# Nanobody substitutions against an SMI1/KNR4 family protein

The target was an SMI1/KNR4 family protein from the PVC group of bacteria, possibly a single domain of it. The site comprised β-strands bearing aromatic, aliphatic and polar side chains, together with neighbouring loops and the C-terminal tail.

Target sequence: MVSTLTPLESAVLEALLQPSGDPFDALRQQLAHASVAKREFSGVGFFTHFSLPTDARIRRDLSDCQLGSIGADIAGLQHGAGFLLFVRDGVVSFLEGFSYDEPWPAEVKEFRVYAHQTI

Starting nanobody sequence: QVQLQESGGGLVQPGGSLRLSCAASGRTSSIYFMGWFRQAPGKGREFVASIYWRRDWTDYTDSVKGRFTISRDNAKNTMYLQMNNLKPEDTATYYCARLLVGSGGINKDEASHWGQGTQVTVSS

Folding the sequences together gives this model.
Amino acid sequence: MVSTLTPLESAVLEALLQPSGDPFDALRQQLAHASVAKREFSGVGFFTHFSLPTDARIRRDLSDCQLGSIGADIAGLQHGAGFLLFVRDGVVSFLEGFSYDEPWPAEVKEFRVYAHQTI
Amino acid sequence: QVQLQESGGGLVQPGGSLRLSCAASGRTSSIYFMGWFRQAPGKGREFVASIYWRRDWTDYTDSVKGRFTISRDNAKNTMYLQMNNLKPEDTATYYCARLLVGSGGINKDEASHWGQGTQVTVSS
């Protein structure tokens, strides 16, 4: 478990990775050992970048993909937020959260994640 | 509510170059992933390249890596495919597409919108 995830990031990742099987099982294992390398803010959202320790027990064999089945209602956003988890070169790379053309709130206090149709 | 229009195809000799454009109009704020596909006569449509609209995150099929470059100009709502060192096997109708992303990643069979295509012919 990455101890520096925000409550929003934790809720989103839990929801994105709820299904069984790959890539979900492998991503849950990777994220249990990951740390937040940096967080970037874009005015309409954020990018949270991950790093993994050098541990031979951690799978690093995932195909490149993007997961995007989770949105959120967030206080301060009239149109909610979307999220994408990026996988490259076998491992989780970053989580992006973004509004739909609204300024991202200075602080995310109240939110509700939900599954949504493909984006 | 999204319209896609390809341009830039043509006839070119092996080793030559072409640059394809895909202009997007309508509800372009709903575009997150865009891609290029191609279809040769008598064959299925195949993925060529994709780009994440919100940042330069790109993917390519193996046969075009190092020769083709996908790019975007968000101010113009336009995607490009720079095709260099063209080969006869690149001959096809090229389509731009708005791609969908779900729990299993980008699904090339679930593109929500397609352009009408532009012909690229590479012949000696």

All structures and effects on binding were computed rather than measured, with each outcome judged from a predicted interface. Residues are numbered sequentially along each chain, not by an antibody scheme. Each mutant was made from, and compared with, the best design up to that point, called the parent.

## The binder's loops against the strands and tail

The first mutant combined Tyr52Met in CDR2 with Ile106His in CDR3. Tyr52 had rested against target Leu84 and Phe86 and hydrogen-bonded to Glu96, while Ile106 had touched target Gln66. The pair was predicted to diminish binding sharply, and the nanobody could no longer be placed reliably. Methionine lacks the ring and hydroxyl that suited this mixed surface, although the histidine may also have contributed.

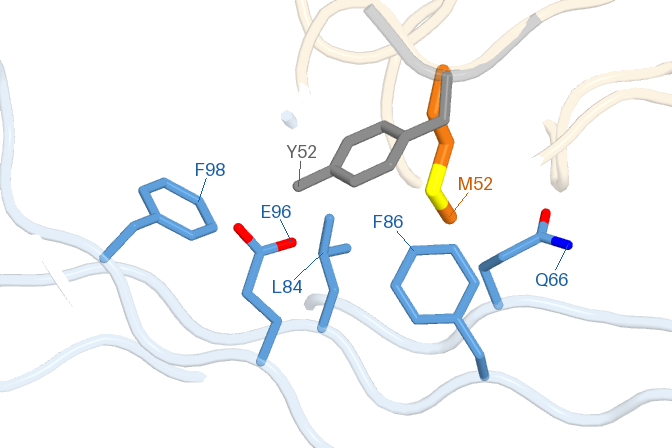
Tyr52Met is overlaid on the parent's pose, with the old side chain in gray, the new one in orange and target residues including Leu84, Phe86 and Glu96 in blue. These views use one predicted model apiece and draw its polar contacts as dashes; the discussion ignores those that don't recur across predictions.

Arg54Asn in CDR2 was paired with Leu100Ile in CDR3. Arg54 had formed a salt bridge with target Glu96 and lain against Phe98, whereas Leu100 had only grazed target Thr118 and Ile119. Predicted binding was greatly diminished. No dependable complex emerged, and loss of the salt bridge was a plausible cause that this mutant did not isolate.

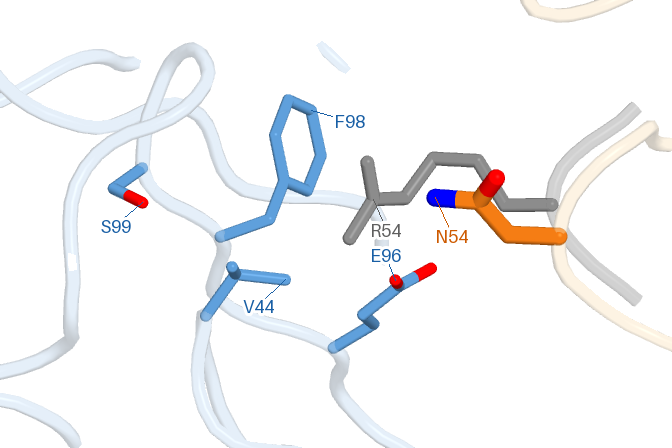
Arg54Asn is overlaid on the parent's pose near target Glu96 and Phe98.

Phe33Leu in CDR1 came with Leu100Phe. Phe33 had contacted target Gln66, Leu84 and Phe86, and Leu100 had brushed the tail. Together they were predicted to diminish binding severely, leaving the binder's orientation uncertain. Leucine may have covered the strands less well, or the new ring may have crowded the tail.

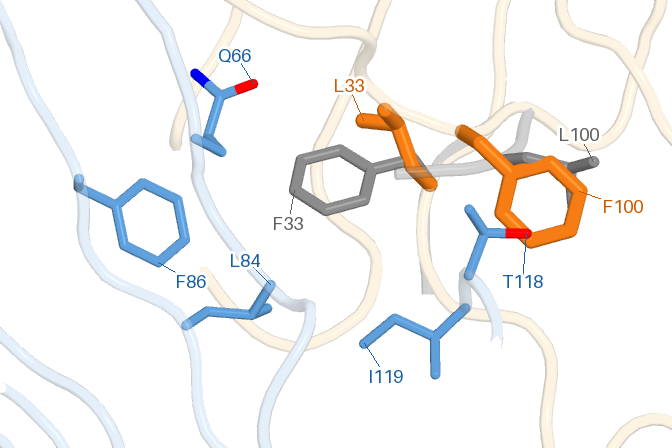
Phe33Leu and Leu100Phe are overlaid on the parent's pose with target Gln66, Leu84, Phe86, Thr118 and Ile119.

Val101Ile altered a CDR3 residue that had touched target Gln66 and Leu84 and shared a backbone hydrogen bond with Ile119. The substitution diminished predicted binding, so the starting design remained the parent. The new contacts could not be assigned with confidence, but a penalty for one extra carbon suggested limited room.

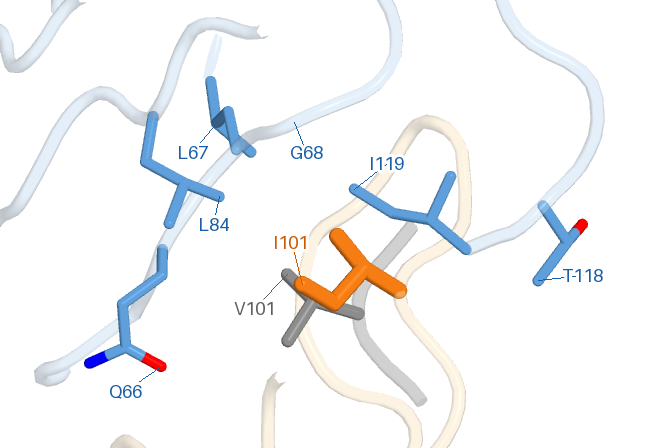
Val101Ile is shown among target Gln66, Gly68, Leu84 and Ile119.

## CDR2 and the margins of the site

Trp53Met replaced a CDR2 residue that had no persistent contact with the target. It was predicted to boost binding and was carried forward. Methionine made no lasting contact either, so the contacts did not explain the gain.

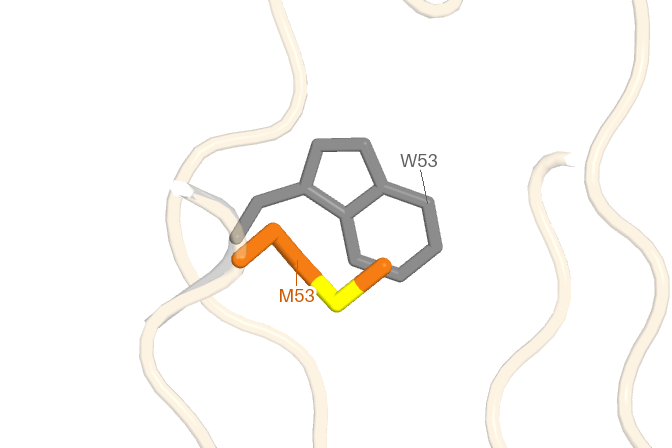
Trp53Met is shown with no target residue near enough to draw.

The next mutant carried Arg55Ile in CDR2 and Ser103Asp in CDR3. Arg55 had formed a salt bridge with target Glu40 and leaned on Phe47, while Ser103 had skimmed target Phe24 and Ser69. The combination boosted predicted binding and became the parent. Ile55 gave up the salt bridge but lay against both target Phe47 and Phe94, an aromatic patch suited to a nonpolar side chain. Asp103 settled against target His116 and hydrogen-bonded to it. Either substitution, or both, could have supplied the benefit.

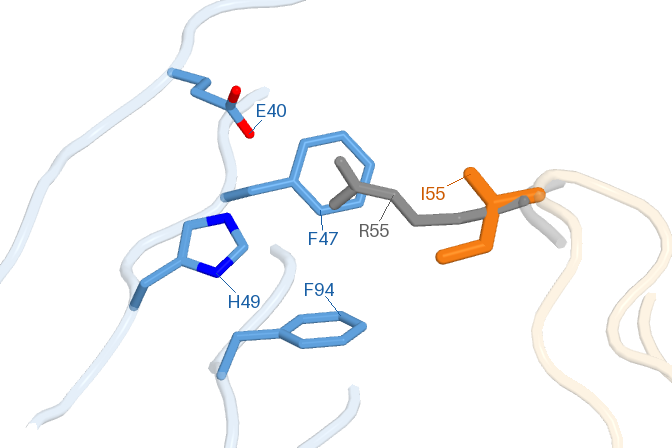
Arg55Ile is shown beside target Glu40, Phe47, His49 and Phe94.

## CDR3 around the target's tail and Gln66

Leu100Val shortened a binder side chain that, in this parent, rested on target Thr118. The substitution was predicted to diminish binding and was dropped. Val100 made only glancing contact with target Ile119, and binder Asp103 lost its hold on His116. Leucine may therefore have helped position the rest of the loop.

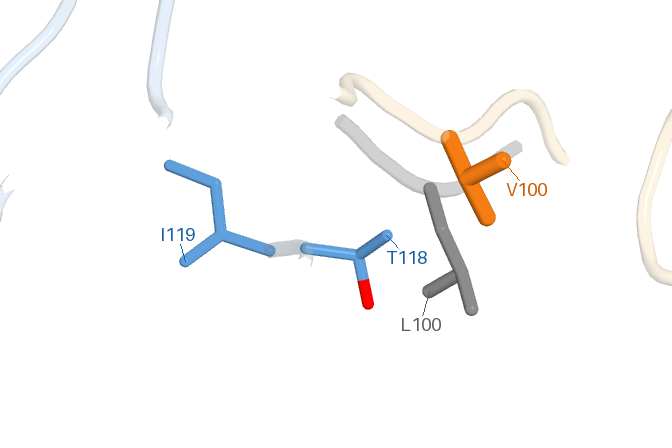
Leu100Val is shown next to target Thr118 and Ile119.

Glu110Gly removed a CDR3 side chain that had not consistently reached the target. Predicted binding was essentially unchanged, and the parent was retained. Glycine also stayed clear of the target, consistent with a position that contributed little.

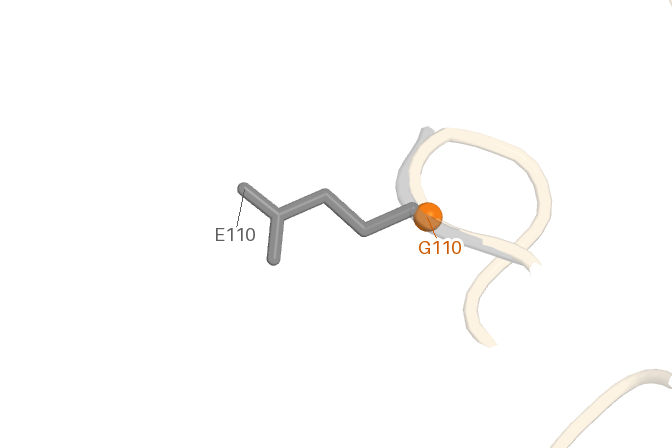
Glu110Gly is shown without any target residue in drawing range.

Leu100Pro and Gly102Leu were made together. Leu100 had sat against target Thr118, and Gly102 had lightly touched target Gly68, Ser69, Gln117 and Thr118. Modelled binding was strongly diminished. Leu102 now met Thr118, Pro100 only brushed the tail, and binder Asp103 parted from His116. A new backbone hydrogen bond between binder Gly105 and target Gln66 did not compensate. Adding proline and removing glycine both restrict a backbone, so the loop had probably been reshaped.

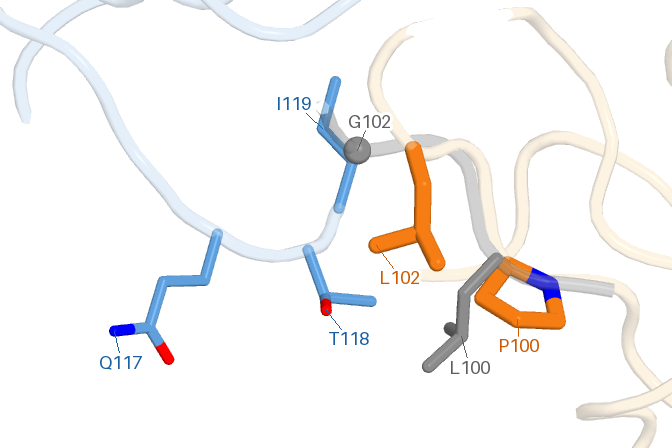
Leu100Pro and Gly102Leu are shown along target Gln117, Thr118 and Ile119.

Ile106Leu changed a binder residue that by then made only marginal contact with target Gln66. A boost in binding was predicted, and this mutant became the parent. Leu106 nestled against Gln66, and their backbones formed a hydrogen bond. Moving the side-chain branch one carbon farther from the backbone may have allowed the closer approach.

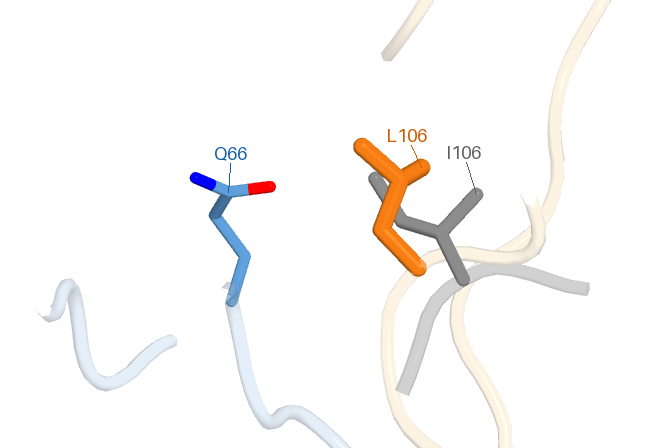
Ile106Leu is shown with target Gln66.

Val101Phe put a ring where valine had contacted target Gly68 and Leu84 and bonded to the Ile119 backbone. It was predicted to diminish binding greatly. Phe101 touched Gln66 and Leu84 but lacked the backbone bond. Although binder Arg98 gained a hydrogen bond to the Ile119 backbone, binder Tyr32 and Leu100 lost their packing against the tail, and Asp103 lost its hydrogen bond to His116. As with isoleucine, the extra bulk appeared not to fit.

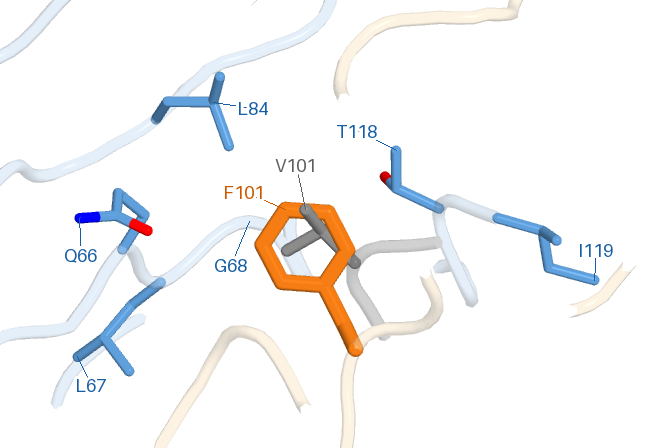
Val101Phe is shown among target Gln66, Gly68, Leu84 and Ile119.

## Contacts around target Glu96, Phe98 and His116

Tyr32Ile in CDR1 was combined with Asp59Gln in CDR2. Tyr32 had spanned target Phe98, Tyr100 and Ile119, while Asp59 had sat near the like-charged target Asp64. This mutant's predicted binding was sharply diminished. Ile32 reached only Phe98, and binder Val101 and Asp103 lost contact with target Gly68 and His116, respectively. Gln59 removed the like-charge pairing and hydrogen-bonded to target Gln66, making the missing tyrosine the likelier cause, though neither substitution was tested alone.

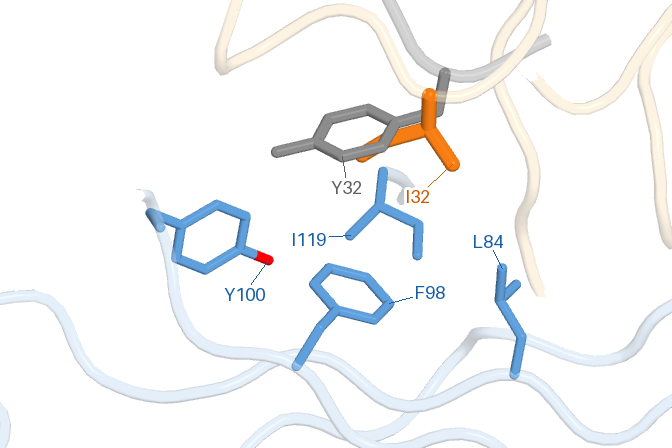
Tyr32Ile is shown with target Leu84, Phe98, Tyr100 and Ile119.

Arg54Lys accompanied Val101Pro. Arg54 had engaged target Glu96 and Phe98, and Val101 had engaged target Gly68, Leu84 and the Ile119 backbone. The two were predicted to diminish binding severely, and no trustworthy arrangement of the complex was found. Proline has no backbone NH to donate, and lysine keeps arginine's charge without its flat guanidinium group, so either could have been responsible.

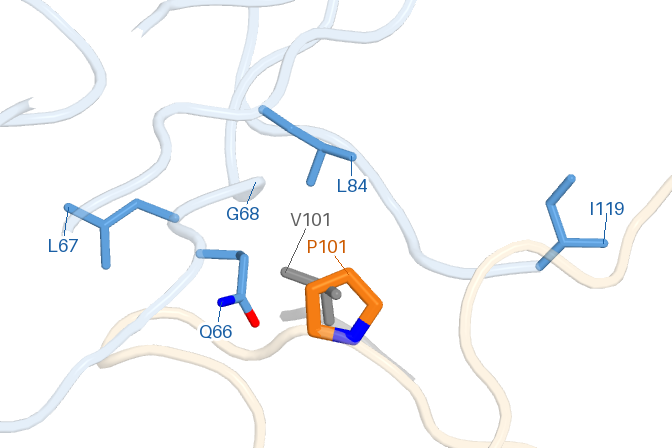
Val101Pro is shown near target Gln66, Gly68, Leu84 and Ile119.

Asp103Tyr and Ser112Thr both lay in CDR3, where Asp103 had hydrogen-bonded to target His116 and Ser112 had made no regular contact. Computed binding was much diminished. Tyr103 lay against target Pro19 instead of His116, binder Leu106 lost its packing with Gln66, and Thr112 stayed off the interface. This pointed to the loss of aspartate, without proving it.

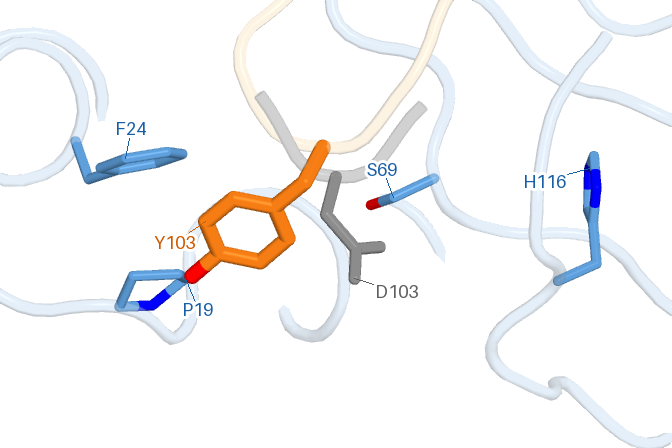
Asp103Tyr is shown with target Pro19, Phe24, Ser69 and His116.

Arg54Asn, now on its own, replaced the binder arginine that had paired with target Glu96 and lain against Phe98. It was predicted to diminish binding and was not kept. Asn54 scarcely reached Glu96 and no longer met Phe98, suggesting that the position relied on arginine's length and charge.

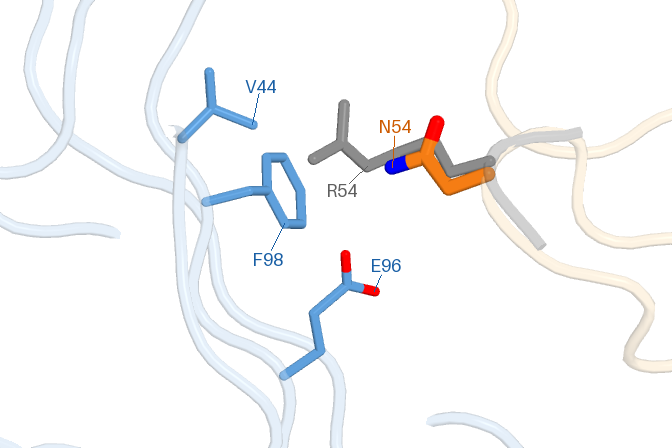
Arg54Asn is shown near target Val44, Glu96 and Phe98.

## The interface as a whole

The best design carried Trp53Met, Arg55Ile, Ser103Asp and Ile106Leu. Together these were predicted to boost binding greatly over the starting nanobody, and the interface was modelled with confidence.

Final sequence: QVQLQESGGGLVQPGGSLRLSCAASGRTSSIYFMGWFRQAPGKGREFVASIYMRIDWTDYTDSVKGRFTISRDNAKNTMYLQMNNLKPEDTATYYCARLLVGDGGLNKDEASHWGQGTQVTVSS

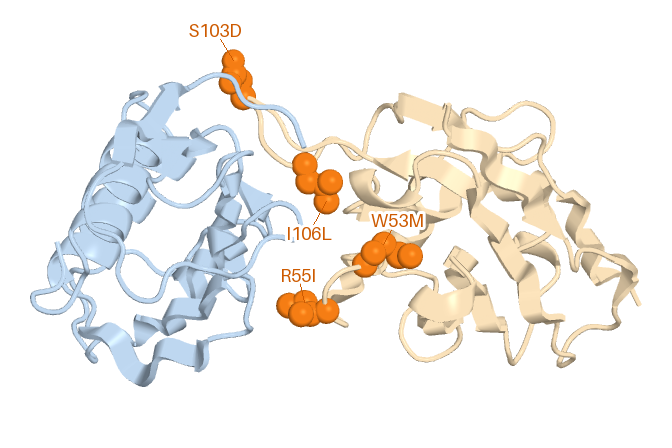
The final complex is shown with the target in pale blue, the binder in pale orange and the substituted side chains as orange spheres.

Across the target's strands, the predictions favored aromatic cover from binder Tyr32, Phe33 and Tyr52, although each was replaced only alongside another residue. Binder Trp57, against target Phe86, Arg88 and Phe94, and Thr58, hydrogen-bonded to Arg88, were never varied. The predictions also favored a long, positive arginine at binder position 54 for target Glu96 and Phe98. Nonpolar Ile55 by target Phe47 and Phe94 was favored jointly with the short hydrogen-bond acceptor Asp103 by target His116, and Met53 helped for no evident reason.

In CDR3, the predictions favored leucine at 100 against target Thr118, a compact valine at 101 bonded to the Ile119 backbone, and leucine at 106 against target Gln66. They disfavored enlarging Val101, shortening Leu100 or exchanging Arg54 for a short neutral residue. Mutants that put proline into this loop or broke the bond to target His116 were consistently predicted to bind less well.